Designing a nanobody against a DUF835 domain

A surface rich in polar loops poses a chemical problem: each group that a binder buries gives up water and needs a partner in return. This site, on the DUF835 domain-containing protein of Candidatus Methanomassiliicoccus intestinalis, mixed charges of both signs and exposed backbone with a few hydrophobic side chains. All structures and binding effects described here were computed, and none was measured.

Target sequence: MIITCDRQVYLFEEEKAYNTNHLIRNELKNGRRILYISKMPIGVLKEQFDKDNNLIDLRSLSPRPESNCISPMNVDALMHTIQKFIEDGSDGIIVINGIEIMEKWMSFSKIKSTIEYVKKLALENGYSVIITQNPLVINSHRLLMLEDIADEVISKKSKD

Starting nanobody: QVQLVETGGGLVQTGGSLRLSCKASGRTSSVFSLGWFRQAPGKERDFVAKIHLTKGTTTYADSVKGRFTISRDNASNMVYLLMNNLKPEDTAVYYCAAWTYEPGGRGRLSYKIYWGQGTQVTVSS

Here is the predicted structure of the unmutated complex.
Amino acid sequence: MIITCDRQVYLFEEEKAYNTNHLIRNELKNGRRILYISKMPIGVLKEQFDKDNNLIDLRSLSPRPESNCISPMNVDALMHTIQKFIEDGSDGIIVINGIEIMEKWMSFSKIKSTIEYVKKLALENGYSVIITQNPLVINSHRLLMLEDIADEVISKKSKD
Amino acid sequence: QVQLVETGGGLVQTGGSLRLSCKASGRTSSVFSLGWFRQAPGKERDFVAKIHLTKGTTTYADSVKGRFTISRDNASNMVYLLMNNLKPEDTAVYYCAAWTYEPGGRGRLSYKIYWGQGTQVTVSS
């Protein structure tokens, strides 16, 4: 199990983000800044991290123009959010959950190039990236493309 | 390896001030941030503050924001924590910390945190 998140891109293949969230809680205890972008509603995300302080910024991928939401069809808003997170600090982890919902509004080729640009921007500036992906809700060809972007692929394993 | 040595702890009255210092030595070229954690008896270690050594950006825990100020002297690899308006709940062992990215293999950088031995701060009523 990964205890710390190195300066690279991780792909966590897991049906629910349990291993990702466990790692993020540990990183928060170590003073690491987190931008957590997820298909889950904000209320659910806040329950996962209700003990957290100002180190974690939670954003929901939702087509509704609500507080703390990023439209999955609006790449510019997504990139602006990431750029601001990087500009406001010096290091951190960017978590993306729910890449498959963006396919409702754009081609996977556009999604792939967007994630490649996030990787470049984050790593050049001292940030780590975690993509958490349910492998059962994404086409296998597209999952392989995400695996190619990632520096390390983590599949769920049994815990004690 | 990075070595961290804290100084400046002690006993102070409520409302008082202390200034902690930490000197980093050893392989400091891999250190990108310096900062402080604290651990009260029976509690988990908590983040207090950090400062990025190149960008100068600072991050504070909510519980100390506005009362504590972190600063650095890059030429000497020193970091300071000025603690004002101290409260009994600030009583803890304060640890200096160094956040590093070190060469790990295959061209990647491995993330690691180094810790000092700690210095006691006690705030009396």

Numbering runs sequentially along each chain, without an antibody scheme, and residues belong to the nanobody unless marked as the target's. At the start, the framework lay against target Lys29 to Gly31, Asn54 and Leu55. CDR1 and CDR2 faced the target loop from Gly89 to Asp91, while CDR3 reached target Thr4, Arg7, Asn30, Arg32 and Glu152, among others.

Round 1 made p.Ser30Asp in CDR1, where serine had no steady target contact. Predicted affinity improved, and the change was kept. Aspartate found no partner either, but Tyr111 gained hydrogen bonds to target Glu27 and Asn30, while Tyr101 lost its bond to target Arg32. The benefit was probably indirect.

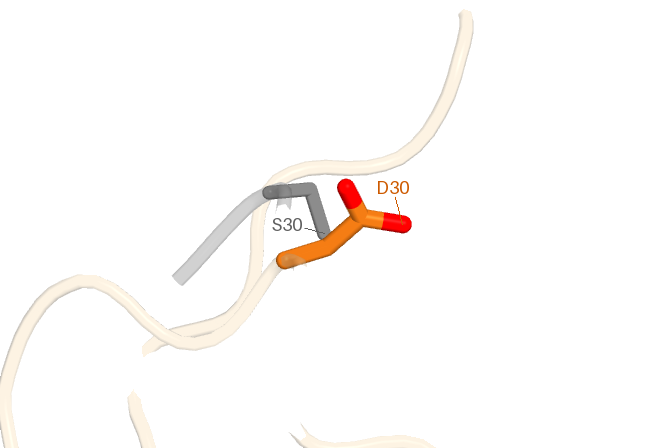
The change p.Ser30Asp, old side chain gray and new orange, with no target residue (otherwise blue) near enough to draw. The close-ups each come from a single predicted structure, whose polar contacts are dashed; the discussion ignores those that don't recur across predictions.

Round 2 tried p.Ser110Pro in CDR3, where serine rested against target Thr4. Compared with the best design so far, it was predicted to reduce affinity. Proline only grazed target Tyr10, and although Leu109 reached target Ile93, Tyr111 lost its bond to target Asn30. Proline's ring restricts the backbone, which may have distorted the loop.

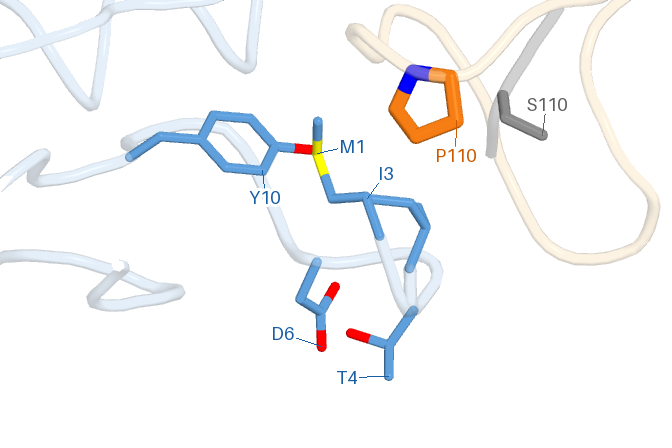
The change p.Ser110Pro, with target Thr4, Asp6 and Tyr10.

Round 3 replaced the same serine, beside target Thr4, through p.Ser110Tyr. Following this change, the target was expected to be bound about as well as before, and serine stayed. Tyrosine merely brushed target Thr4, so the ring apparently added little useful surface.

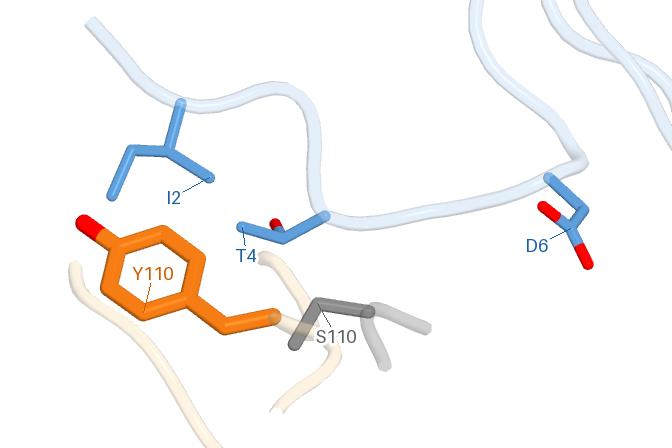
The change p.Ser110Tyr, with target Ile2, Thr4 and Asp6.

Round 4 made p.Lys112Thr at a CDR3 position without lasting target contact. What it produced was far weaker predicted binding, and no reliable docked arrangement emerged. The contacts did not explain this, though lysine may have supported the loop's shape.

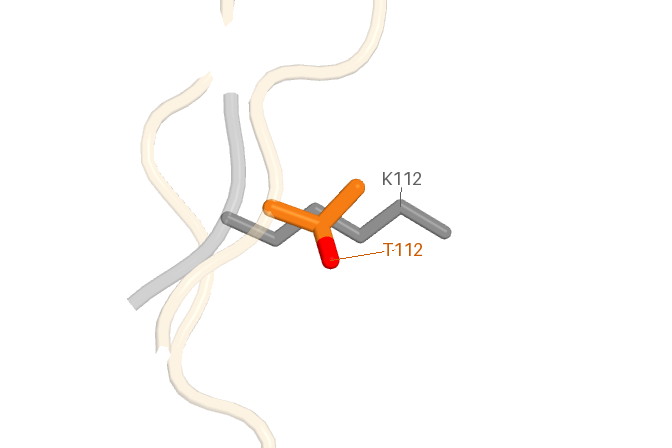
The change p.Lys112Thr, with no target residue near enough to draw.

Round 5 paired p.Phe32Met with p.Arg108Tyr. Phe32 in CDR1 grazed target Asp91, and Arg108 in CDR3 touched target Gln8 and formed a salt bridge with target Glu152. Modelled affinity worsened. Methionine held no contact, tyrosine kept only target Gln8, and Tyr111 lost its bonds to target Glu27 and Asn30. Losing the charge pair was a plausible cost, but neither change was tested alone.

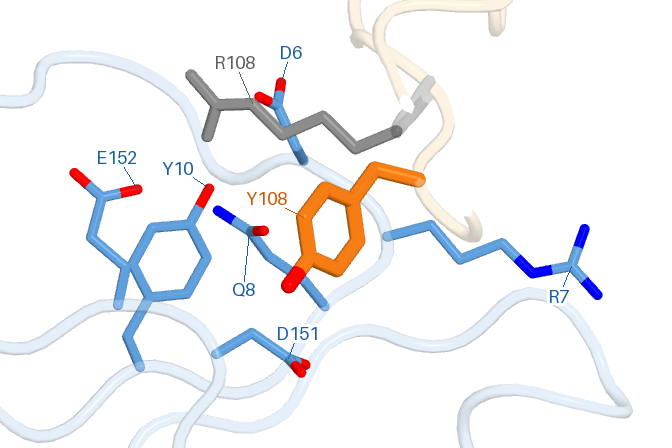
The change p.Arg108Tyr, with target Arg7, Gln8 and Glu152.

Round 6 combined p.Asp30Asn and p.Thr57Ser. Asp30 had no steady partner, whereas Thr57 in CDR2 hydrogen-bonded to target Ser90. Against the best design so far, the pair was predicted to reduce affinity. Ser57 only skimmed target Asp88 to Ser90, and Tyr111 again lost its bonds to target Glu27 and Asn30. Threonine's methyl group may have oriented its hydroxyl, although the charge removed at position 30 could also have mattered.

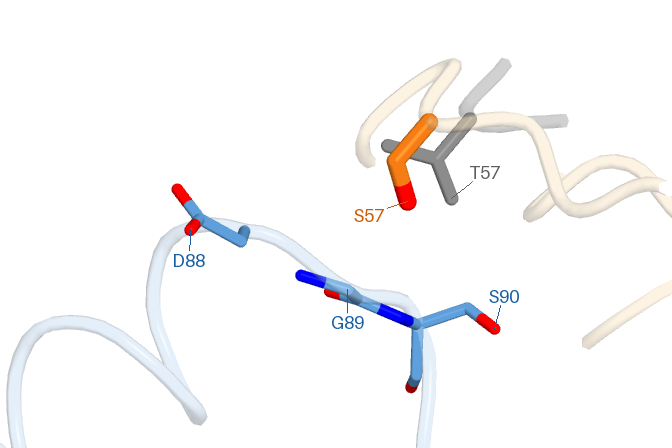
The change p.Thr57Ser, with target Asp88, Gly89 and Ser90.

Round 7 tried p.Ile113Leu in CDR3, where isoleucine lay against target Asn30. Afterwards, the target was expected to be bound less well. Leucine kept that contact, but framework Asp62 lost a hydrogen bond to the backbone of target Asn54. Since the side chains are isomers, shape seemed to count beyond hydrophobicity.

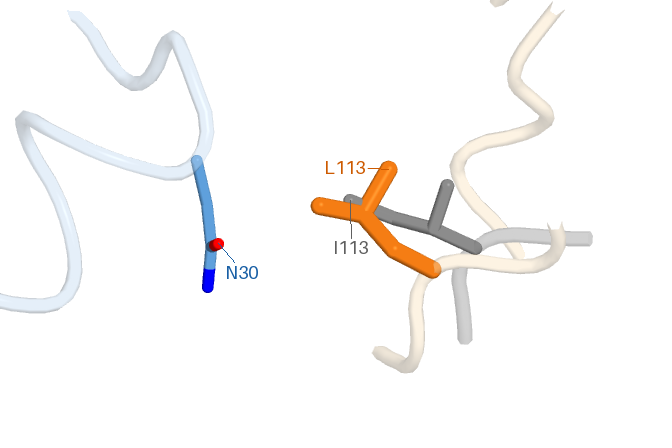
The change p.Ile113Leu, with target Asn30.

Round 8 joined p.His52Phe and p.Tyr111Gln. His52 in CDR2 touched target Ser90, and Tyr111 in CDR3 bonded to target Glu27 and Asn30 while leaning on target Arg32. The pair produced far weaker computed binding, with no trustworthy placement. Phenylalanine lacks histidine's polar nitrogens, and glutamine lacks tyrosine's ring and reach, so either could have been responsible.

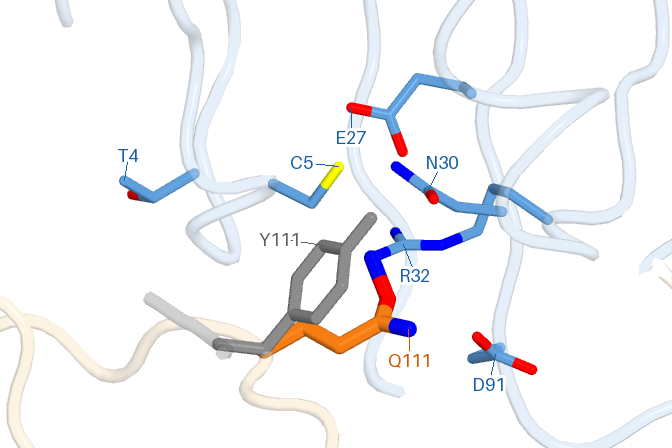
The change p.Tyr111Gln, with target Glu27, Asn30 and Arg32.

Round 9 made p.Lys55Gly in CDR2, where lysine rested on target Ser90. Predicted affinity worsened sharply, and the complex could not be modelled with confidence. Glycine removed the side chain and may also have loosened the loop.

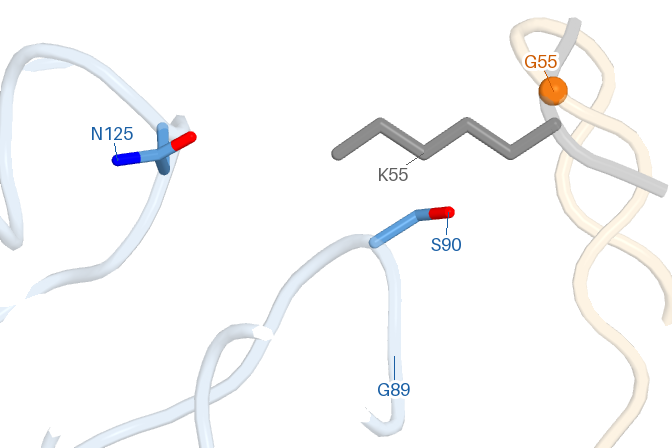
The change p.Lys55Gly, with target Gly89, Ser90 and Asn125.

Round 10 tried p.Thr100Val at a CDR3 position with no stable target contact. Relative to the best design so far, it was predicted to lower affinity. Valine made no steady contact either. Arg108 gained packing against target Glu152, but Tyr111 lost its bond to target Asn30. Valine nearly matches threonine in shape, so the hydroxyl may have helped organize the loop.

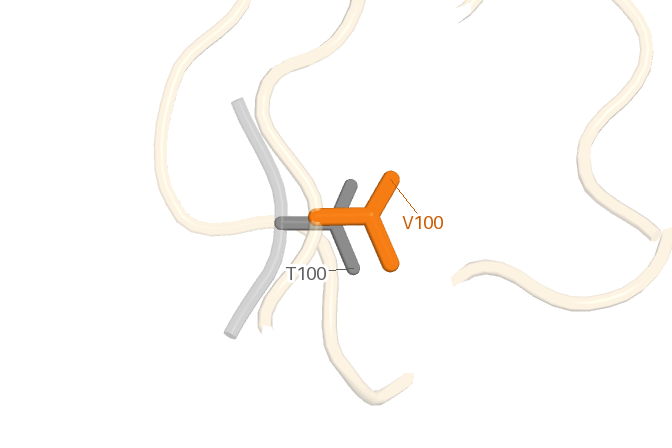
The change p.Thr100Val, with no target residue near enough to draw.

Round 11 combined p.Thr57Tyr and p.Ile113Thr, replacing the residues that bonded to target Ser90 and lay against target Asn30, respectively. Following these changes, the target was expected to be bound far less well. No dependable structure emerged to distinguish possible crowding at 57 from lost hydrophobic surface at 113.

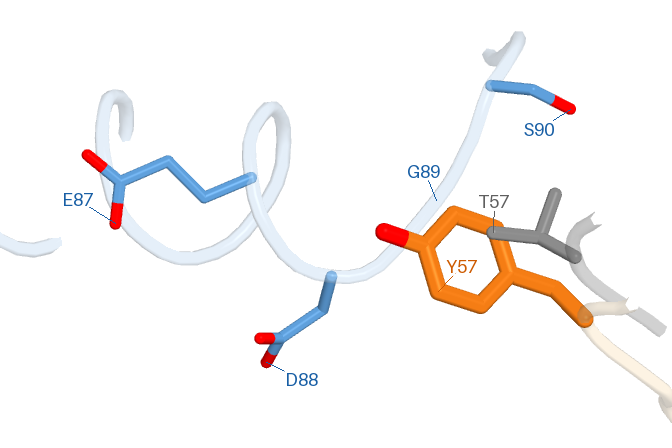
The change p.Thr57Tyr, with target Glu87 to Ser90.

Round 12 made p.Tyr101Trp in CDR3, where tyrosine by then had no steady target contact. What it produced was far tighter predicted binding, and this became the best design so far. Tryptophan settled against target Arg7. Its broad, electron-rich ring suits arginine's flat, positive group, which may explain the gain.

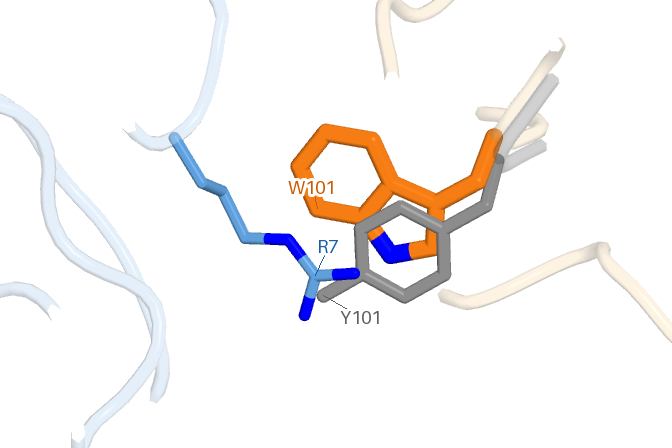
The change p.Tyr101Trp, with target Arg7.

Round 13 tried p.Thr57Glu, where threonine touched target Gly89 and bonded to target Ser90. Computed affinity worsened. Glutamate kept the packing without the hydrogen bond, and Tyr111 left target Thr4. A carboxylate brought to the interface without a partner probably carried a cost.

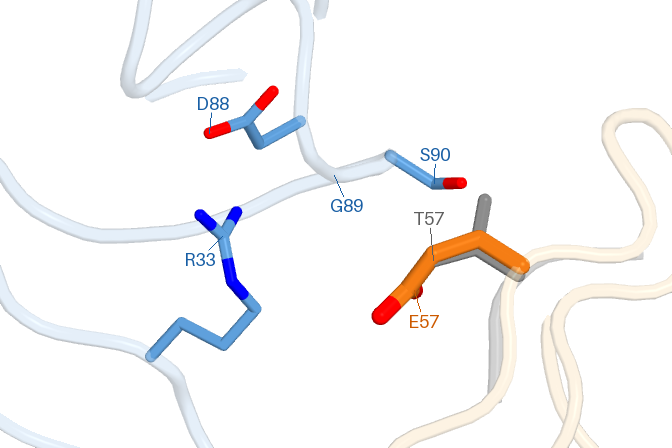
The change p.Thr57Glu, with target Arg33, Asp88, Gly89 and Ser90.

Round 14 paired p.Thr57Glu with p.Trp99Tyr. Thr57 still met target Gly89 and Ser90, and Trp99 in CDR3 bonded to the backbone of target Asn30. Compared with the best design so far, the pair was predicted to enhance affinity, and both changes were kept. The nanobody shifted. Tyr99 preserved the backbone bond and added packing against target Arg32, Glu57 now bonded to the side chain and backbone of target Ser90, and Trp101 left target Arg7. Since glutamate alone had fared worse, the smaller ring at 99 probably allowed a seating that suited it. Tyr99 was not tested alone.

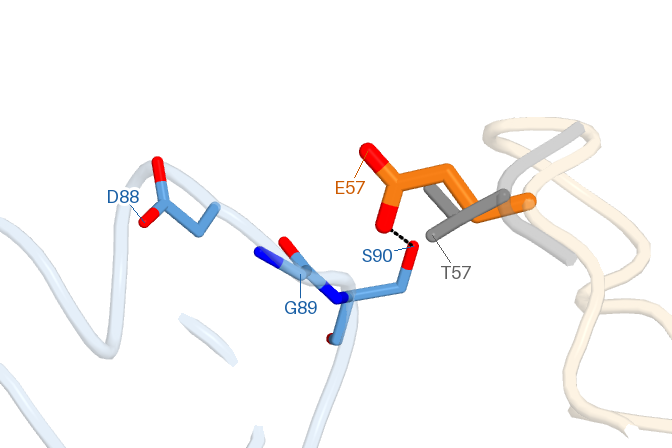
The change p.Thr57Glu, with target Asp88, Gly89 and Ser90.

Round 15 combined p.Leu109Arg and p.Ser110Ala in CDR3. Leu109 now nestled among target Tyr10, Leu23, Glu27 and Ile93, while Ser110 touched target Cys5 and bonded to target Tyr10 and the backbone of target Arg7. After these changes, the target was expected to be bound less well. The nanobody moved, and Arg109 made a backbone bond to target Arg7 with their positive charges close together. Alanine only grazed target Asp6. Lost hydrophobic packing, repulsion and the missing hydroxyl could each have contributed.

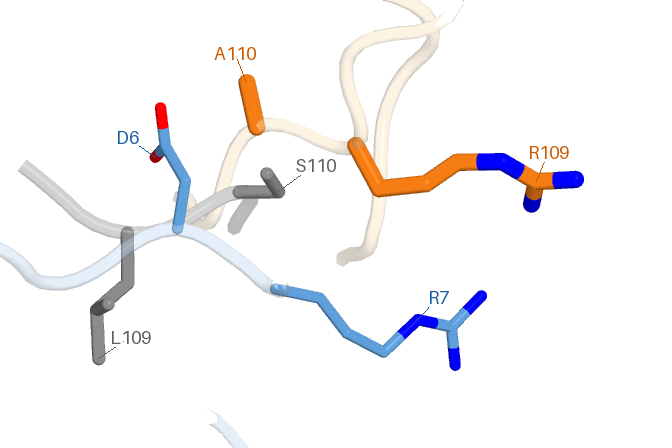
The changes p.Leu109Arg and p.Ser110Ala, with the old binder laid onto the new pose beside target Asp6 and Arg7.

Round 16 made p.Asp30Thr and p.Ser33Thr in CDR1. Asp30 had come to rest on target Thr4, and Ser33 brushed target Asp91. The pair produced far weaker modelled binding. Neither threonine held a contact, and the nanobody shifted, parting Tyr99 from target Arg32. Branching close to the backbone may have disturbed the loop at either position.

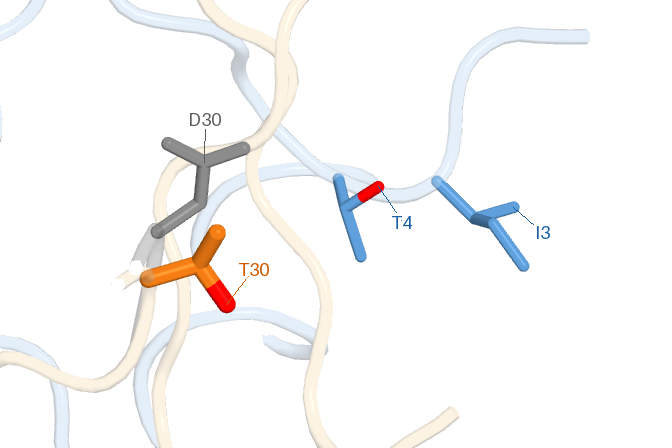
The change p.Asp30Thr, with target Ile3 and Thr4.

Round 17 returned to p.Ser110Pro, with serine now bonded to target Arg7 and Tyr10. Predicted affinity worsened. Proline scarcely reached target Tyr10, the nanobody moved, and Leu109 lost target Leu23. Proline has neither a hydroxyl nor a backbone NH, which probably made it a poor substitute.

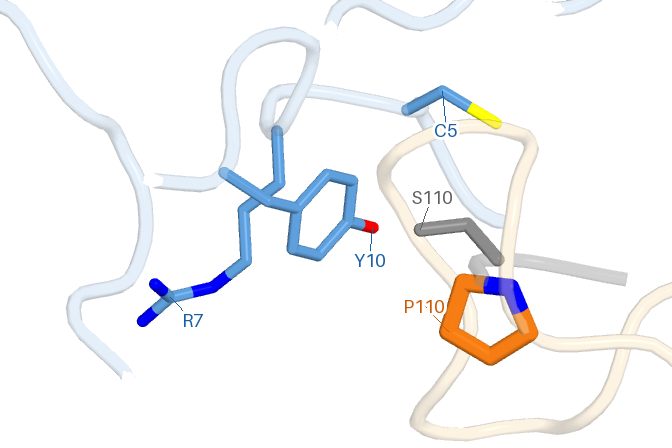
The change p.Ser110Pro, with target Cys5, Arg7 and Tyr10.

Round 18 tried p.Lys55Arg, where lysine lay against target Ser90. Compared with the best design so far, it was predicted to reduce affinity. Arginine kept the charge and the contact, and the framework gained bonds to target Asn54, but Phe32 left target Asp91, Tyr99 left target Arg32, and the Ser110 backbone lost its bond to target Tyr10. The local contacts offered no explanation.

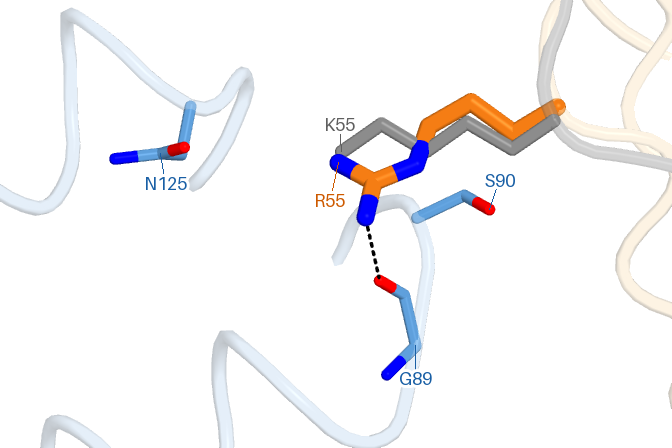
The change p.Lys55Arg, with target Gly89, Ser90 and Asn125.

The best design overall came from round 14 and carried p.Ser30Asp, p.Thr57Glu, p.Trp99Tyr and p.Tyr101Trp. It was predicted to bind far better than the starting nanobody, through a confidently modelled interface.

Final sequence: QVQLVETGGGLVQTGGSLRLSCKASGRTSDVFSLGWFRQAPGKERDFVAKIHLTKGETTYADSVKGRFTISRDNASNMVYLLMNNLKPEDTAVYYCAAYTWEPGGRGRLSYKIYWGQGTQVTVSS

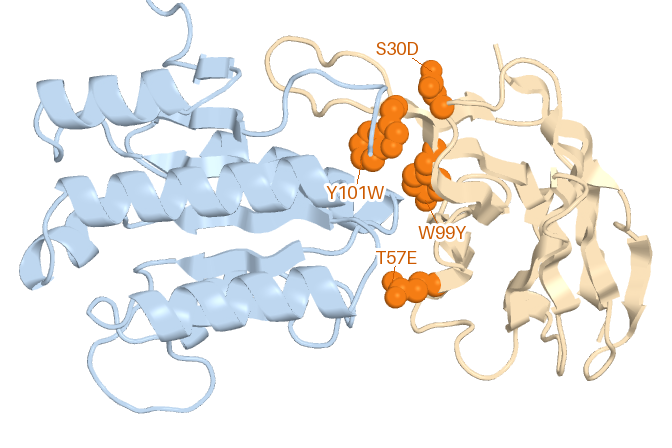
The final complex, with the target pale blue, the nanobody pale orange and the side chains that differ from the start as orange spheres.

The predictions favored an interface carried largely by CDR3. Tryptophan suited position 101 and ended against target Thr4. Tyrosines at 99 and 111 combined hydrogen bonds around target Asn30 with packing against target Arg32, beside isoleucine at 113. Leucine at 109 covered the hydrophobic patch of target Tyr10, Leu23 and Ile93, and serine at 110 supplied a small hydrogen-bonding side chain. Elsewhere, they favored aspartate at 30 and, facing target Ser90, lysine at 55 and glutamate at 57, the latter only alongside Tyr99. They disfavored proline at 110, glycine or arginine at 55, leucine at 113 and, less certainly, a positive charge at 109. They also argued for keeping Thr100 and Lys112, although neither steadily touched the target.